Biochemist: The target is a GrpB family protein from Bacillota, possibly just one domain of it, and the binder is an antibody Fv with a heavy and a light chain. Numbering simply runs along each chain as shown.
Target sequence: MHTKHIEIENYDPKWLFNFNKIKNILVAKLDGFVLDIEHVGSTAVVGLCAKPILDIDVVIKDYSNFDLIKRKLSKLGYTCEGDLGIPDRFAFCYDESKSKLFRHHLYVCPVFF
Starting binder: VH: EVQLQESGPSLVKPSQTLSLTCSVTGDSITRGGFSWIRKFPGNKLEYMGYIGRLGETLYHPSLKSRISITRDTSKNQHYLQLSSVTTEDTATYYCANRGFRYWGEGTLVTVSA VL: DIVLTQSPATLSVTPGDSVSLSCRASQSIGSILHWYQQKSHESPRLLIKYASTLLSGIPSRFSGSGSGTDFTLSINSVETEDFGMYFCQQVYTADPTFGGGTKLEIK

Modelled complex:
């Protein structure tokens, strides 16, 4: 049974391409409420073998607009999984069976910590 | 290895605009945005502001009317402009990454008639 | 603004002495406090994050403690390379501030 296992792959330049697609969608939806959207983790390191799952950080000033950010992300199909904490970050999930986006983990975190 | 280097004039006259460049080099750990910090005579450090990779900025409130931080992503450079300077702006100016782990060497700017 | 008050302003010691440097915040900042060293003619060097987490490559003679408003940087058996300025920094808010510094100098 192979459908539930994600294997490590050689670095794929399309990981950067797919990150940029997701970044553009997030920037458009979150315009004015984020300071940065970062590609992190192993898929962000050129030439490094990794599971083909992108890790994406949405960098915010602080949590003052977090409820609005959660609502905007919910319009894209994301649901918040984590608790608010300092310096913690919040993880978001989505229904992978319905998504047209490359597989990724999404996090929201403050700019300093 | 990430390296940061500040450059610009060492002497600026009162009422002029101070303009500095931060040049960033490195192949593996430049993530997120960058900050400008200055150190006054007498060893007082002051956080000035931040720019993210999306171009979004966050400025110290006391400087907000006089500061502009910009970037040129094709040159991998960040720029500080501080308008209407006085002798009180005499300081060593540093750029640093978001996590404050990597700092430039600093550049002394003297504001004098 | 959150004010960080460092004491003493100057600390004169002989190599081999153990020392403690204080940083006090004007309000609770949890453990969201960092420590830097800055030697003459050098840029600041990050030593400790989150009050107590020692960065990779920093000698184990450095340690940090505290939470809330009172924080301490300790150096066990000061070495000649340790002389210089030490700053605390809060990043609890989106407006980071620094303490006034402690000068560690040779007696």
What does the site look like?

Structural biologist: It mixes greasy and charged surface. Helices supply L16, F19, N20, K23 and V27. Strands supply L35 to H39, D57, V59, C109 and P110, and loops add V34, K61, Y63, P87, D88 and V111 to F113. So there are acids at D36, E38, D57 and D88, with aromatic rings at F112 and F113. Both the structures and the verdicts on binding are computed estimates, not measurements. The starting Fv has no reliably modelled placement on this site, so its contacts can't be read.

Biochemist: Take the heavy-chain double mutant G33E with Y50R. G33 is in CDR-H1, Y50 in CDR-H2.

Structural biologist: The old glycine and tyrosine have no dependable contacts. The pair is predicted to be deleterious, so the start remains the incumbent. The new glutamate and arginine have no trustworthy placement either. Both substitutions introduce charge, but the model can't show which one hurts, or why.

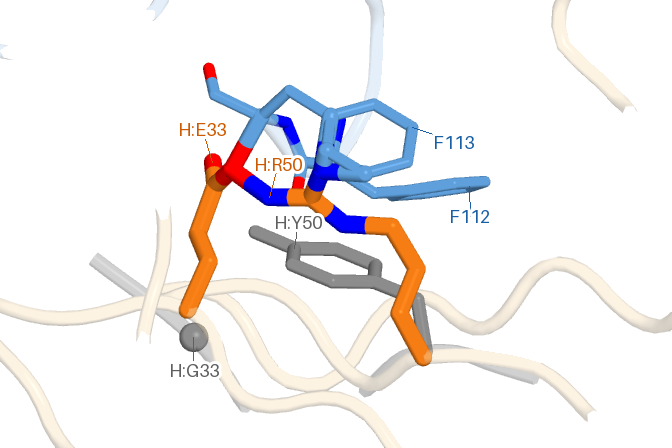
Close-up of heavy Y50R and G33E near target F112 and F113, the old binder laid onto the new pose, with old side chains gray, new ones orange and target residues blue. Throughout, dashed lines are the polar contacts of just the one model drawn; the discussion ignores those that don't recur across predictions.

Biochemist: Next, heavy G52F in CDR-H2 with light V91I in CDR-L3?

Structural biologist: Again, neither original residue has a contact we can rely on. This mutant is predicted to be deleterious and is dropped. One substitution puts a large ring where there was no side chain, and the other slightly enlarges an aliphatic one. With no clear pose, the cause stays open.

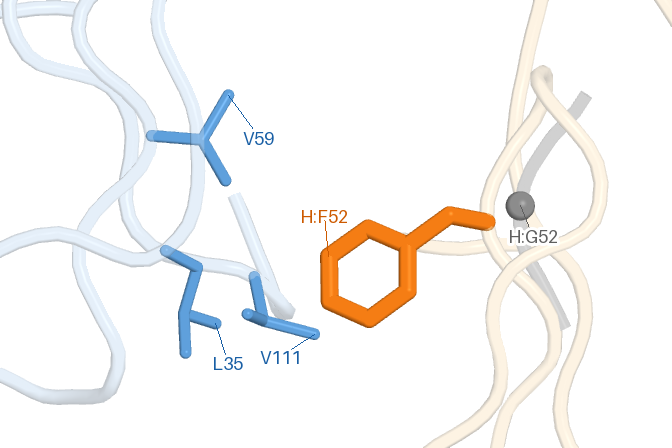
Close-up of heavy G52F near target L35, V59 and V111, the old binder laid onto the new pose.

Biochemist: What if light V91I is paired with heavy G32V, in CDR-H1?

Structural biologist: G32 and V91 start with no readable contacts. The combination is also predicted to be deleterious, and the incumbent stands. V91I has now appeared in two losing pairs, which is suggestive, but it has never been tested alone.

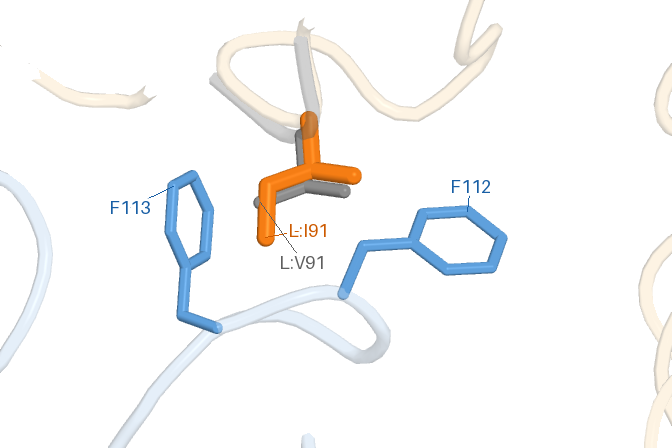
Close-up of light V91I near target F112 and F113, the old binder laid onto the new pose.

Biochemist: And heavy G33D with heavy T57S, the latter in CDR-H2?

Structural biologist: There are no dependable contacts for the old residues here either. The mutant is predicted to be deleterious and isn't kept. T57S is a small trim, while G33D adds a negative charge. That acid might be unwelcome near the target's own acids, but without a pose this is only a guess.

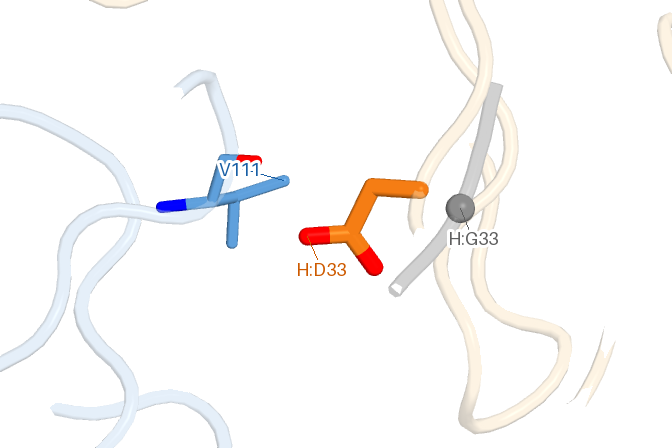
Close-up of heavy G33D near target V111, the old binder laid onto the new pose.

Biochemist: Now heavy R53S alone, in CDR-H2.

Structural biologist: R53 has no readable contacts beforehand. The substitution is predicted to be strongly beneficial, and S53 becomes part of the new incumbent. A confident pose appears, in which the serine side chain hydrogen-bonds K23 and D36 and its backbone also bonds D36. Probably a small polar residue fits beside K23 where a bulky, positively charged arginine would be repelled.

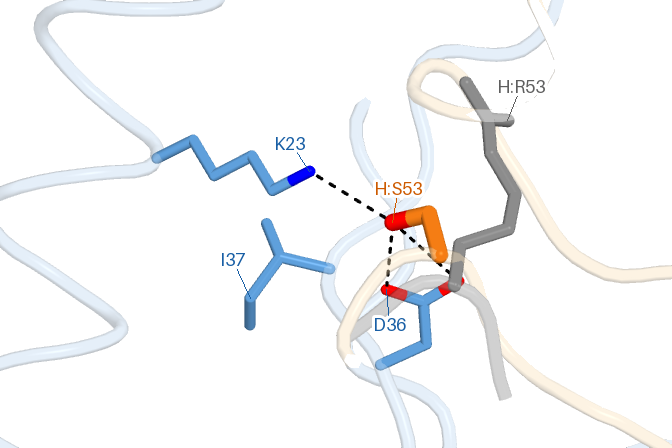
Close-up of heavy R53S near target K23, D36 and I37.

Biochemist: With a pose to read, what about heavy G32A plus G33S, neighbours in CDR-H1?

Structural biologist: Both glycines only graze D36 and E38. Together the substitutions are predicted to be strongly deleterious, so both glycines stay. A32 still just grazes those acids, whereas S33 gains hydrogen bonds to both. Meanwhile heavy R31 loses its bonds and packing with H39. The new bonds evidently don't rescue the mutant, and the contacts don't say which substitution is to blame.

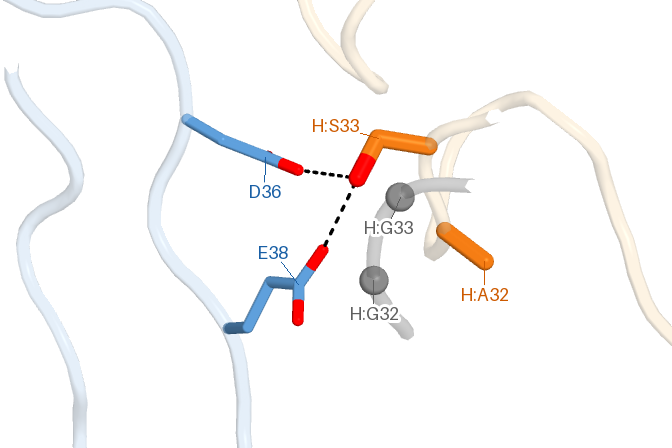
Close-up of heavy G33S and G32A near target D36 and E38.

Biochemist: Heavy G52K, on its own?

Structural biologist: G52 lightly touches L35 and D36. Lysine here is predicted to be strongly deleterious, and the incumbent keeps its glycine. The confident pose disappears, even though D36 might have attracted a positive charge. The likelier problem is size: a long side chain where there was none.

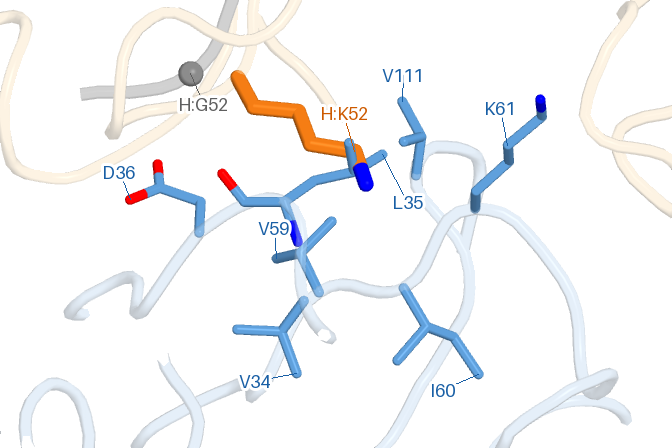
Close-up of heavy G52K near target L35, D36, V59 and V111, the variant laid onto the earlier design's pose.

Biochemist: Heavy R98K in CDR-H3 keeps the positive charge. How does it do?

Structural biologist: R98 forms salt bridges with E38 and D57, packs on both and on V59 and V111, and its side chain bonds the backbone of P110 and V111. The substitution is predicted to be deleterious, so R98 stays. K98 keeps the E38 salt bridge and the V111 contacts but loses D57, V59 and P110, and the whole pose shifts. Lysine matches the charge, but probably can't make as many polar contacts at once as arginine.

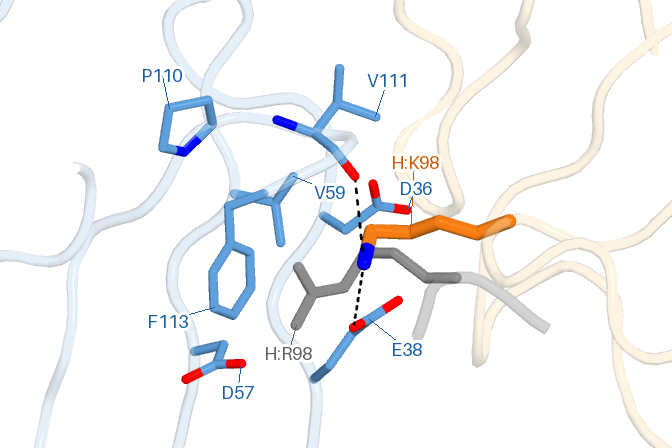
Close-up of heavy R98K near target E38, D57, V59, P110 and V111.

Biochemist: Heavy G33A together with heavy G52S?

Structural biologist: G33 grazes D36 and E38, and G52 grazes L35 and D36. The pair is predicted to be deleterious and is set aside. A33 touches no more than glycine did. S52 looks productive, its side chain bonding the backbone of L35 and packing on D36, but R31 again loses H39. The two effects can't be separated here.

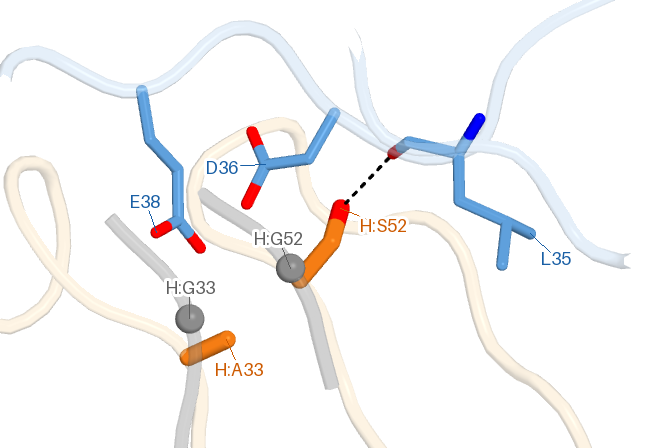
Close-up of heavy G52S and G33A near target L35, D36 and E38.

Biochemist: Then heavy G32H with light I32K, the latter in CDR-L1.

Structural biologist: Heavy G32 grazes D36 and E38, while light I32 packs its greasy side chain on D88. The mutant is predicted to be beneficial, and both substitutions carry forward. H32 now packs on E38, and K32 still packs on D88 while adding a salt bridge. R31 loses H39 here too, so that loss alone doesn't doom a design. Pairing a positive charge with D88 is a plausible gain, though the credit is shared.

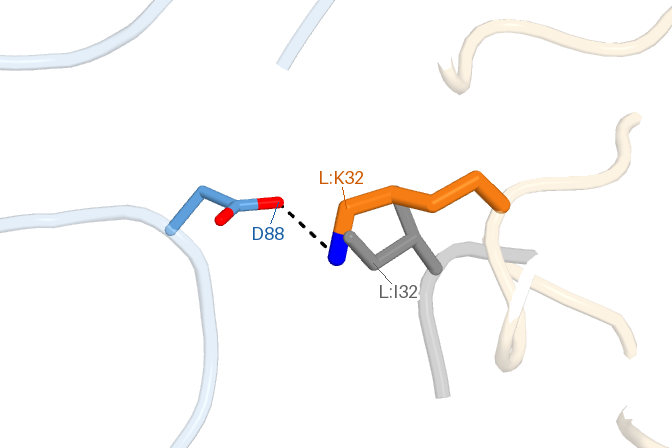
Close-up of light I32K near target D88.

Biochemist: A four-part mutant: heavy E56I in CDR-H2, with light V91T, T93N and P96A in CDR-L3.

Structural biologist: E56 grazes G32, V34 and L35. V91 and P96 pack on F112, which T93 only brushes. Overall the set is predicted to be neutral, and none of it is carried forward. I56 packs on L35, as an aliphatic side chain might, while the light-chain contacts with F112 barely change. Elsewhere R31 gains L16 and F19, but heavy Y50 loses F112, so gains and losses may cancel.

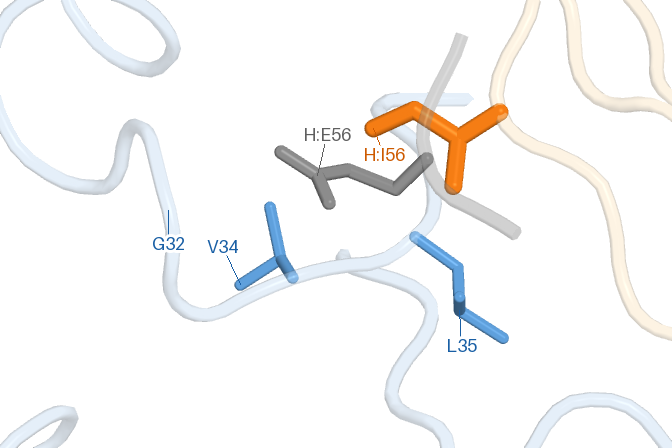
Close-up of heavy E56I near target G32, V34 and L35.

Biochemist: Heavy T30S with heavy R31L, both in CDR-H1?

Structural biologist: T30 bonds K23 through its backbone, and in this incumbent R31 only grazes E38. The mutant is predicted to be neutral and isn't adopted. S30 keeps the backbone bond, as expected when only the side chain changes, and L31 merely skims K23 and E38.

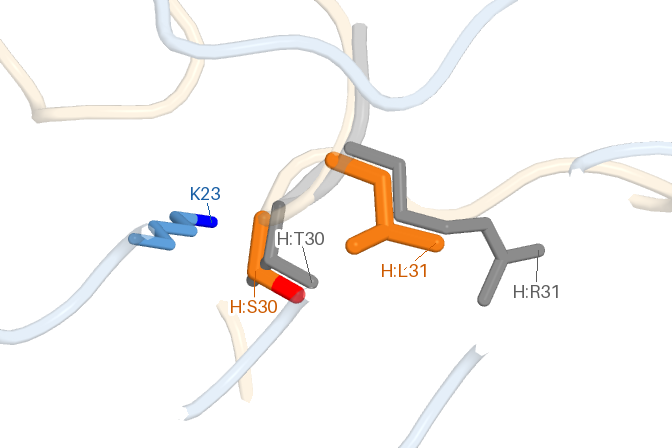
Close-up of heavy T30S and R31L near target K23.

Biochemist: Now heavy R31L, G52S and E56I with light V91T.

Structural biologist: Beforehand R31 grazes E38, G52 grazes L35 and D36, E56 grazes the strand around L35, and V91 packs on F112. The mutant is predicted to be beneficial, and all four substitutions join the incumbent. L31 now packs on L16 and F19, S52 bonds the L35 backbone and packs on D36, I56 packs on L35, and T91 stays on F112. Greasy side chains meeting greasy target residues probably help, but no single change can claim the result.

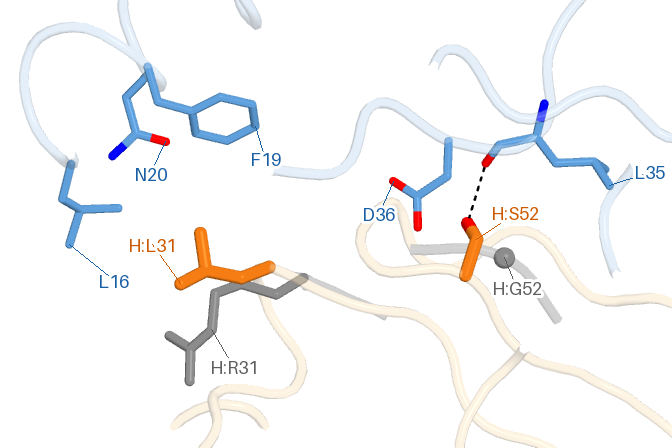
Close-up of heavy R31L and G52S near target L16, F19, N20, L35 and D36.

Biochemist: Heavy S53K with heavy R98F?

Structural biologist: S53 bonds K23 and D36. R98 holds E38 and D57 by salt bridges and packs on V59 and V111. The double mutant is predicted to be strongly deleterious, so both residues stay. The confident pose is lost. Lysine brings positive charge back beside K23, and phenylalanine can't form R98's salt bridges; either could be responsible.

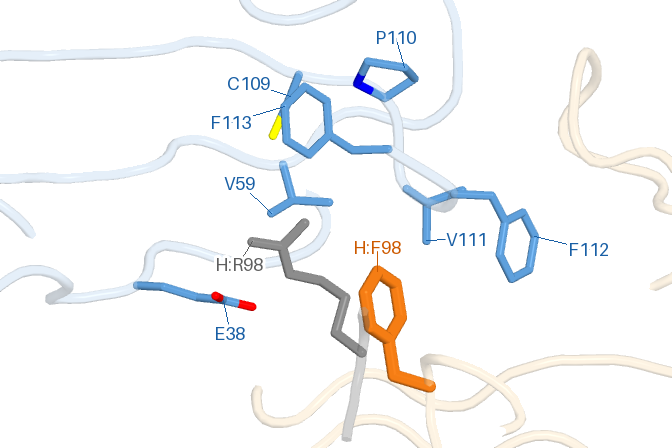
Close-up of heavy R98F near target E38, V59, V111, F112 and F113.

Biochemist: And heavy S52P, R98H and F100L with light Y50T, in CDR-L2?

Structural biologist: S52 bonds the L35 backbone, R98 anchors the acids, F100 packs on F112, and light Y50 packs on P87, D88 and F113 while bonding D88. The mutant is predicted to be strongly deleterious and is rejected. P52 packs only on L35, H98 only on V111, and L100 and T50 make no lasting contact. Losing the salt bridges and aromatic packing together likely matters, though the shares can't be divided.

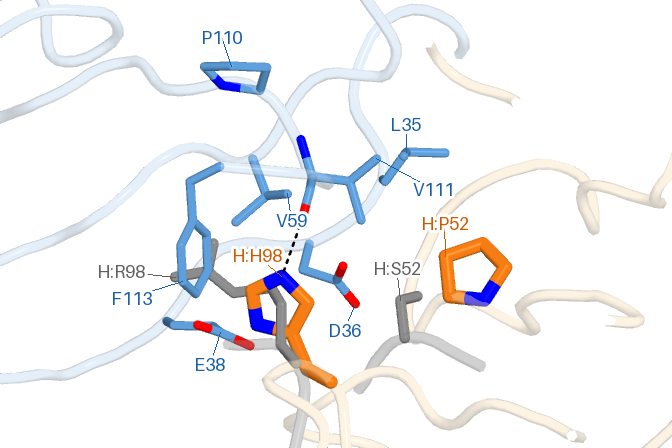
Close-up of heavy R98H and S52P near target L35, D36, E38, V59 and V111.

Biochemist: That completes the series. Which design stands?

Structural biologist: The one carrying heavy R31L, G32H, G52S, R53S and E56I with light I32K and V91T. It is predicted to be far better than the start.
Best design: VH: EVQLQESGPSLVKPSQTLSLTCSVTGDSITLHGFSWIRKFPGNKLEYMGYISSLGITLYHPSLKSRISITRDTSKNQHYLQLSSVTTEDTATYYCANRGFRYWGEGTLVTVSA VL: DIVLTQSPATLSVTPGDSVSLSCRASQSIGSKLHWYQQKSHESPRLLIKYASTLLSGIPSRFSGSGSGTDFTLSINSVETEDFGMYFCQQTYTADPTFGGGTKLEIK

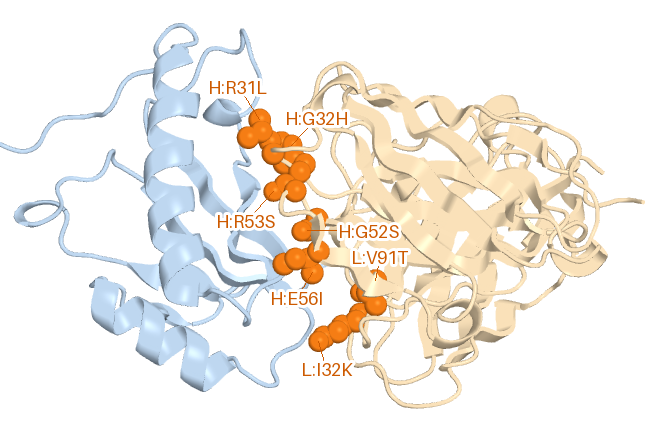
The whole final complex, target pale blue and binder pale orange, with side chains that differ from the start as orange spheres.

Biochemist: So what does this target want from a binder?

Structural biologist: The predictions favor a small polar residue at heavy 53, beside K23 and D36. That is the clearest lesson, because R53S acted alone. They also favor arginine at heavy 98, reaching E38 and D57: lysine alone is worse, and phenylalanine and histidine appear only in failing combinations. At heavy 52, keep the side chain small. Lysine fails alone, phenylalanine and proline fail in company, and serine has mixed results but sits in the best design.

Biochemist: And the rest of the surface?

Structural biologist: Aliphatic residues at heavy 31 and 56 suit L16, F19 and L35, though their benefit is only seen in combination. Lysine at light 32 suits D88, with the same caveat. Keeping aromatics at heavy 100 and light 50, against F112 and the P87 to F113 area, looks prudent. Leave heavy G33 alone: glutamate, aspartate, serine and alanine all sit in losing mutants, though never by themselves. Above all, avoid positive charge beside K23, bulk at heavy 52, and anything that gives up R98's grip on the acids.